# Mutations in a minibinder against a clostridial DNA alkylation repair protein

The binder covers a mostly helical surface of a DNA alkylation repair protein from Clostridia, where aliphatic and aromatic side chains lie among polar and charged ones. The binder has 66 residues and meets this surface with two helices.

Target sequence: MLKDSMQRTDLDRIKRLIINKSWWDSVDSLANIIGILCAKYPELVQNHILSWAESENIWLVRISVLFQLKYKENTDRELLKLIILKNTNNKEFFITKAFGWALREYSMTNKEWVKLFLESNTLQSLSVREASKYL

Starting binder: NHASSPEERKEVKEMIEMLEILLEFLKNIVEKLKANGGNDKQLIQMIEEAIEDIEEVIKELKKLLQ

A model of the two together, with the target as the first chain:
Amino acid sequence: MLKDSMQRTDLDRIKRLIINKSWWDSVDSLANIIGILCAKYPELVQNHILSWAESENIWLVRISVLFQLKYKENTDRELLKLIILKNTNNKEFFITKAFGWALREYSMTNKEWVKLFLESNTLQSLSVREASKYL
Amino acid sequence: NHASSPEERKEVKEMIEMLEILLEFLKNIVEKLKANGGNDKQLIQMIEEAIEDIEEVIKELKKLLQ
Repeated sequence: MLKDSMQRTDLDRIKRLIINKSWWDSVDSLANIIGILCAKYPELVQNHILSWAESENIWLVRISVLFQLKYKENTDRELLKLIILKNTNNKEFFITKAFGWALREYSMTNKEWVKLFLESNTLQSLSVREASKYL
Repeated sequence: NHASSPEERKEVKEMIEMLEILLEFLKNIVEKLKANGGNDKQLIQMIEEAIEDIEEVIKELKKLLQ
């Protein structure tokens, strides 16, 4: 009989990739650096972020969602909405989780906007659960 | 740990691809900053450190595909 510590499934694989601290910390650091650069050079959003939001590469889509993660009151919520809605049919775990994370983080600044956004739009259930954590 | 399943290998390869795209993006920004007088020395240093970190992460991810 197989033991749970050695058994691999698609869900376990995704969890391991997410919690591998060395890889995850580097991706999070990149989103923050991209955010700093886009705040200083707003043309980078038009020239790069928007194309990454339409990429088939899930990690580029993820960066396009998360680059505003620390913007708080400076968040361009219409851009966040645009990027999320362009990708609502993408069921990839890392993208779905990124929607939830970005919306949860922004809810600490503008709870009512996030609440209305979730009520007005249909997202994957994981995104809704994660985004709603502090609502 | 090695990326052993086809799905794990695909996601690692996509992450490497993303990091290589971001490397080119960051290197281009650094070159522009240096060409324009280089007055943003702290920003240049931040980007160059990120480039080094990305190159190291790519190296480690490629080991998972071996």

All structures and binding outcomes here are computational estimates, and none has been measured. Each design is compared with its parent, the best design up to that point.

## 1. L26M and I54W

Binder L26, in helix 1, grazes target I33 and L37, while I54, in helix 2, packs against target L30. With both mutations, the complex is predicted to be less stable. M26 rests on I33, W54 stays on L30, and binder L33 reaches target Y41 in a shifted pose. The bulky indole may force that shift, but the two effects cannot be separated. The starting design remains the parent.

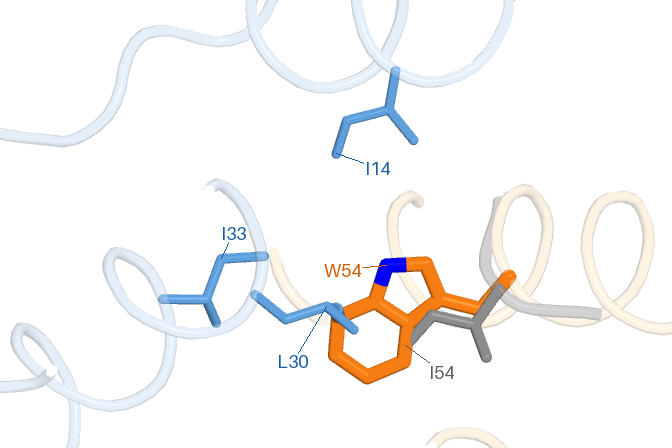
I54W beside target I14, L30 and I33, with the old binder overlaid on the new pose, the old side chain gray, the new one orange and target residues blue. Each close-up shows one of several predicted models, with close polar atoms joined by dashes; the text goes by what most predictions agree on, which may be fewer bonds.

## 2. L64M

Binder L64, near the end of helix 2, has no steady contact with the target. Predicted binding is essentially unchanged. M64 also finds no lasting partner, which probably explains the indifference, and it is not kept.

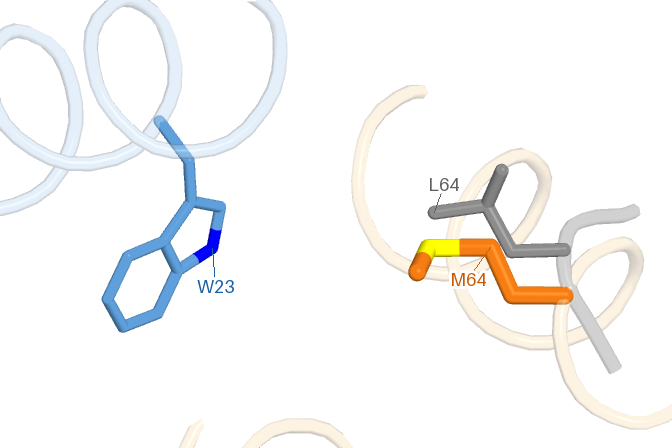
L64M near target W23.

## 3. I21R and L43I

Binder I21 lies against target L60, and binder L43 against target L37, K40 and Y41. The pair is computed to be highly unfavorable for binding and is discarded. No reliable pose emerges. A charge facing leucine and a β-branched side chain in helix 2 could each be responsible.

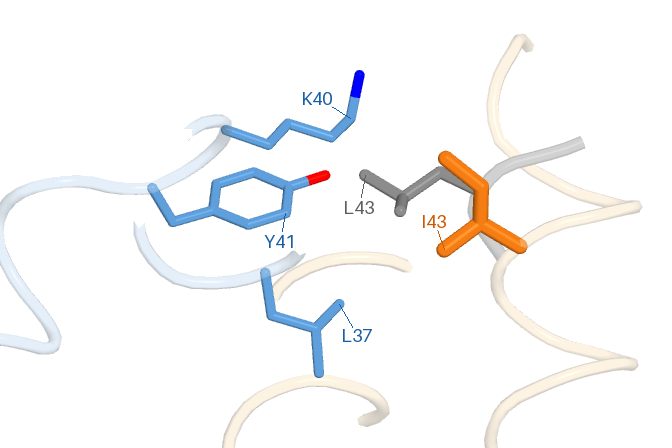
L43I with target L37, K40 and Y41.

## 4. E14Y

Binder E14, in helix 1, forms a backbone hydrogen bond with N57 in a target loop. Relative to the parent, tyrosine weakens the modelled association and is dropped. The bond survives, and binder M18 and L33 gain contacts with target W23 and Y41, respectively. The contacts do not explain the decline.

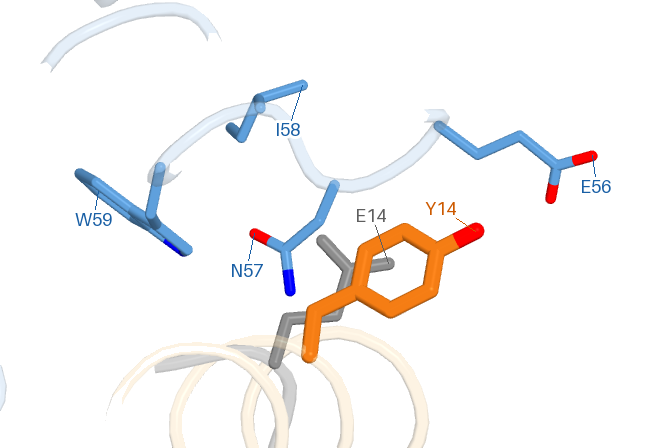
E14Y with target E56, N57, I58 and W59.

## 5. N36E

Binder N36, at the end of helix 1, makes no persistent target contact. Introducing glutamate improves the predicted grip, and this design becomes the parent. E36 packs against target Y41 and hydrogen-bonds to it. The pose shifts, bringing binder K32 onto Y41 and binder L33 onto target K40 and Y41, while binder F25 leaves target I34. The longer side chain plausibly reaches a tyrosine hydroxyl that asparagine cannot, anchoring this end of the helix.

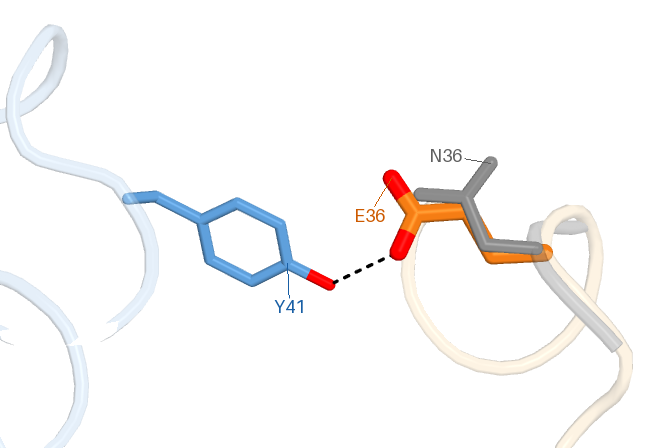
N36E with target Y41, the old binder overlaid on the new pose.

## 6. K32Y

Binder K32 now lies along target Y41. The tyrosine variant is expected to be a much poorer binder and is set aside. Y32 holds no steady contact, and both the E36 hydrogen bond to Y41 and the packing of binder L33 on target K40 disappear, although binder F25 regains target I34. A flexible lysine may fit beside Y41 where a rigid ring disturbs its neighbors.

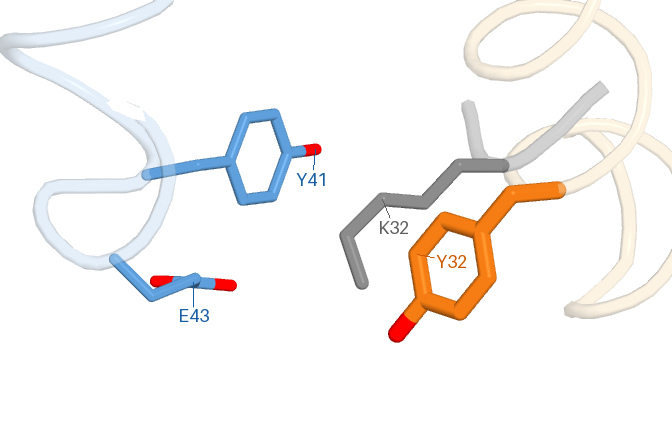
K32Y near target Y41 and E43.

## 7. F25I and E36W

Binder F25, midway along helix 1, sits against target L44, H48 and W52, and E36 bonds to target Y41. With both replaced, the complex is predicted to be far less stable, so the parent stands. The binder cannot be placed with confidence. Losing an aromatic anchor and a hydrogen-bond acceptor together is a plausible cause, though their shares are unknown.

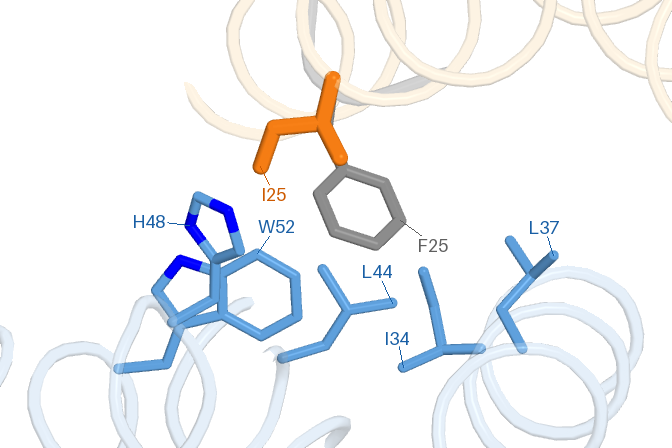
F25I with target I34, L37, L44, H48 and W52.

## 8. I54Y

In this parent, binder I54 only brushes target L30. Predicted binding falls with tyrosine, which is not retained. Y54 packs on target S26 and L30 and hydrogen-bonds to the S26 backbone, so the loss comes despite added contacts. Together with design 1, this suggests that the site accommodates large rings poorly.

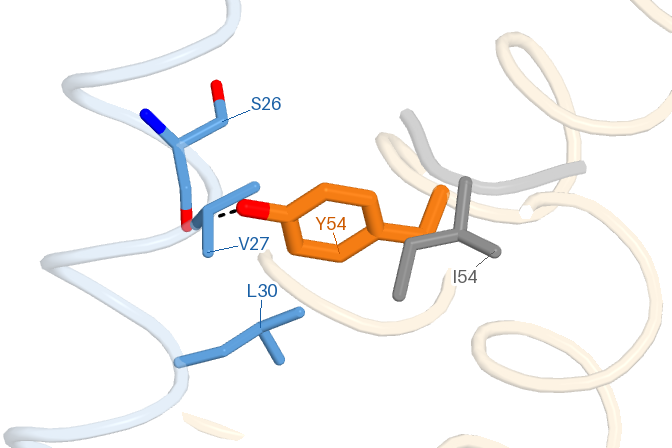
I54Y with target S26, V27 and L30.

## 9. E17D and I29V

In helix 1, binder E17 hydrogen-bonds to target N57, and I29 contacts target L37 and L44. Shortening both is unfavorable for computed binding, and neither mutation is kept. V29 preserves its partners and adds target Y41, whereas D17 loses the bond. Aspartate may be too short to reach N57, but it is not tested alone.

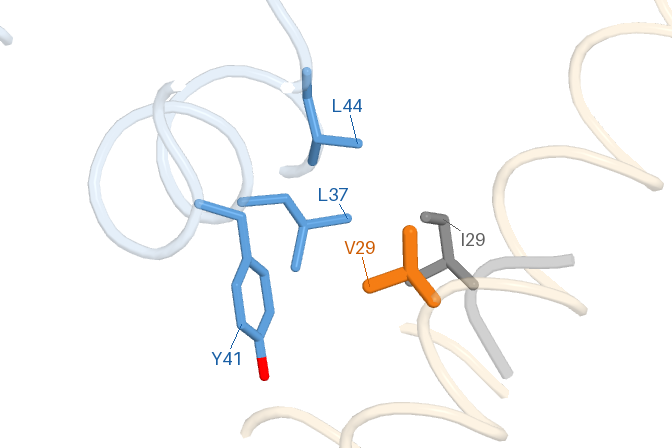
I29V with target L37, Y41 and L44.

## 10. L22F and E60K

Binder L22, in helix 1, packs against target L30, W52 and I63, while E60, in helix 2, skims target I14. The mutations greatly weaken the modelled association and are discarded. F22 adds target I34 and L60 to its contacts, and K60 has no steady partner. Crowding by the ring or the charge reversal could be at fault; the contacts do not settle it.

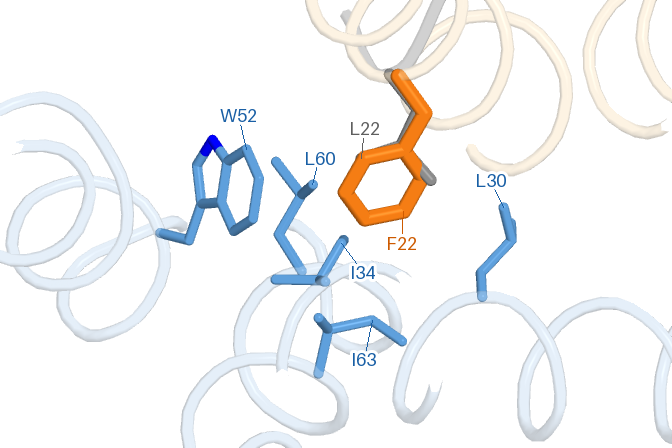
L22F with target L30, I34, W52, L60 and I63.

## 11. L26R and L64I

Binder L26 lightly touches target I33 and L37, and L64 rests on target L11 and I14 in this parent. Introducing the pair sharply loosens the predicted grip, leaving the parent in place. No dependable pose is found. As in design 3, an arginine facing nonpolar residues is suspect, but the second mutation may contribute.

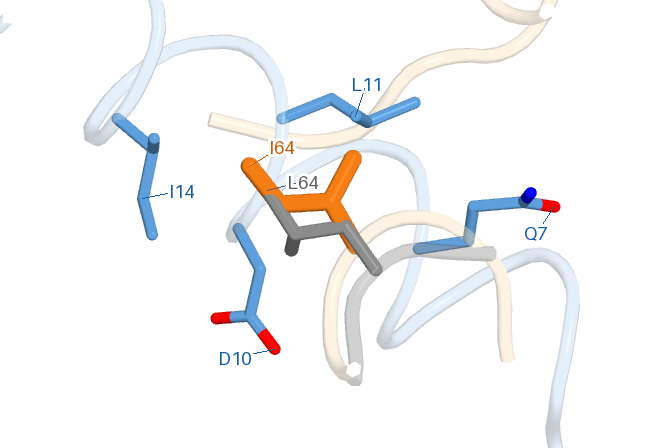
L64I near target Q7, D10, L11 and I14, the variant overlaid on the parent's pose.

## 12. F25V and L64W

Binder F25 contacts target L44, H48 and W52, and binder L64 contacts target L11 and I14. The double mutant is expected to bind much more poorly and is dropped. The pose moves, V25 keeps only H48, and W64 has no stable contact. Valine probably underfills the space left by phenylalanine, although the loss of L64 packing may also matter.

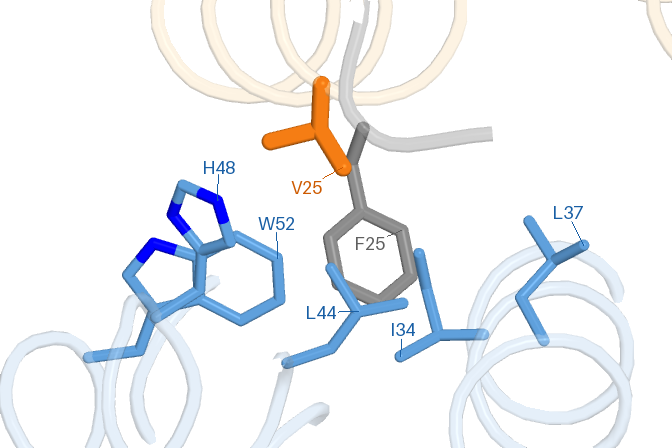
F25V with target I34, L37, L44, H48 and W52.

## 13. M18F

Binder M18, in helix 1, lies against target W23, W59 and L60. With phenylalanine, the complex is predicted to be far more stable, and this design becomes the parent. F18 keeps W59 and L60 and trades W23 for target I63. Binder E14 gains packing on target N57 and a hydrogen bond to the target I58 backbone, and binder F25 recovers target I34. Binder L19 loses W23, and binder L22 loses target W52 and I63. A rigid ring likely fills this hydrophobic patch better than methionine.

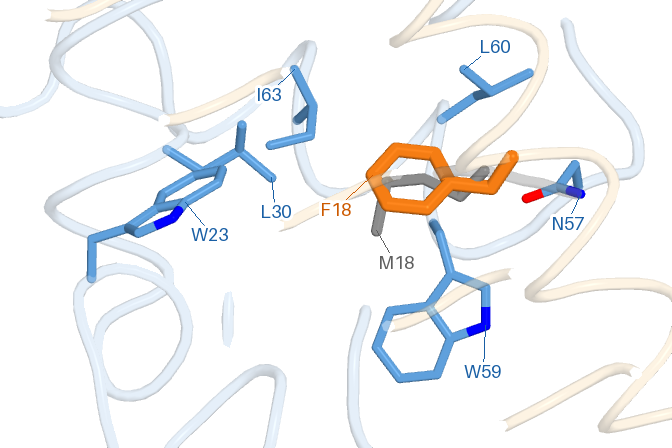
M18F with target W23, L30, N57, W59, L60 and I63.

## 14. E14Q

Binder E14 now packs on target N57, with a backbone hydrogen bond to it and another bond to the target I58 backbone. Glutamine leaves predicted binding about level and is not adopted. Q14 retains the N57 contacts and bonds to the backbone of target E56 in place of I58. A polar side chain of this length seems sufficient, with or without charge.

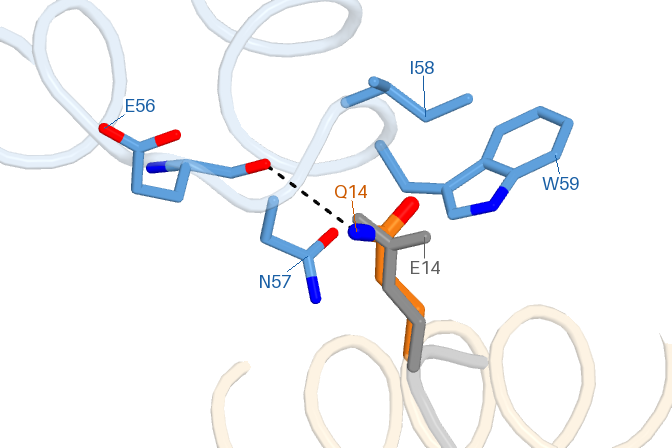
E14Q with target E56, N57, I58 and W59.

## 15. E11M and L22M

Binder E11, early in helix 1, has no steady contact in this parent, and L22 touches target L30 and I34. The pair is computed to favor binding and is carried forward. In a shifted pose, M11 nestles among target M6, D10, L11, I14, W59 and F94, while M22 contacts L30 and target W52. Binder E8 gains a salt bridge to target R13, binder F25 reaches target L37, and binder L43 meets target K40. Filling a largely nonpolar pocket at position 11 is an attractive explanation, but neither mutation is isolated.

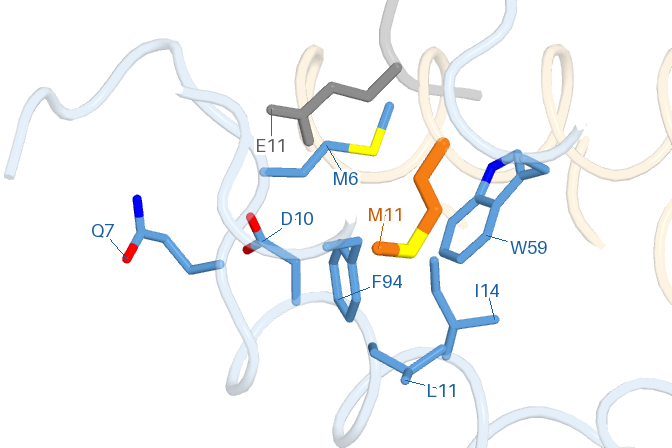
E11M with target M6, Q7, D10, L11, I14, W59 and F94.

## 16. F25Y

Binder F25 is surrounded by target I34, L37, L44, H48 and W52. Tyrosine greatly weakens the modelled association and is not kept. Y25 loses L37, and binder E8, M11 and I29 lose target I14, F94 and L44, respectively. The added hydroxyl may be costly to bury here and may nudge the whole helix.

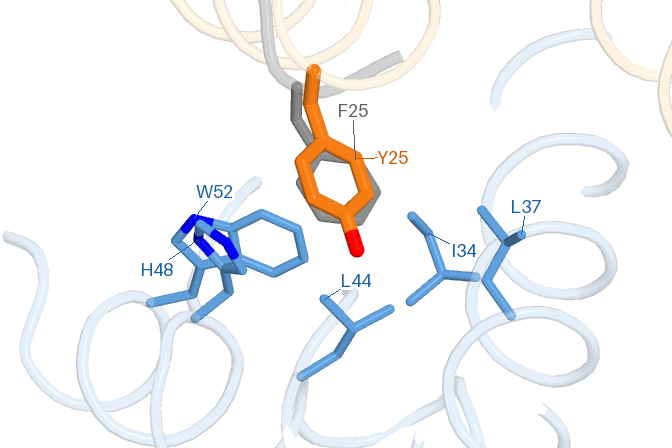
F25Y with target I34, L37, L44, H48 and W52.

## What the target favors

Design 15 is the best overall. It carries E11M, M18F, L22M and N36E, has a confidently modelled interface and is predicted to bind far better than the starting design.

Final binder: NHASSPEERKMVKEMIEFLEIMLEFLKNIVEKLKAEGGNDKQLIQMIEEAIEDIEEVIKELKKLLQ

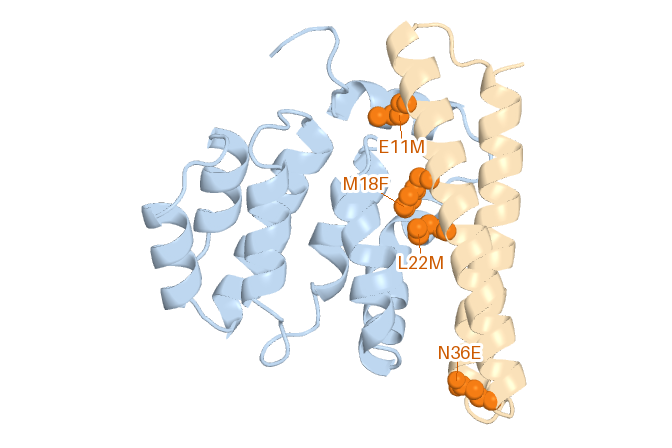
The final complex, with the target pale blue, the binder pale orange and side chains that differ from the start as orange spheres.

The predictions favor a hydrophobic stripe along binder helix 1. Phenylalanine suits position 18, against target W59, L60 and I63, and position 25, against target L44, H48 and W52. Methionines at 11 and 22 are favored as a pair. On helix 2, binder L43, M46, I47 and I54 cover target L30, I33, I36 and L37.

Polar residues secure the edges. Binder E36 and K32 engage target Y41, while glutamate or glutamine at 14, alongside E17, meets the target loop at N57.

The predictions argue against tyrosine at binder positions 14, 25, 32 and 54. With less certainty, because these mutations come in pairs, they also disfavor smaller side chains at 17 and 25, phenylalanine at 22 and arginine at 21 or 26. Added bulk or extra contacts alone do not ensure better predicted binding.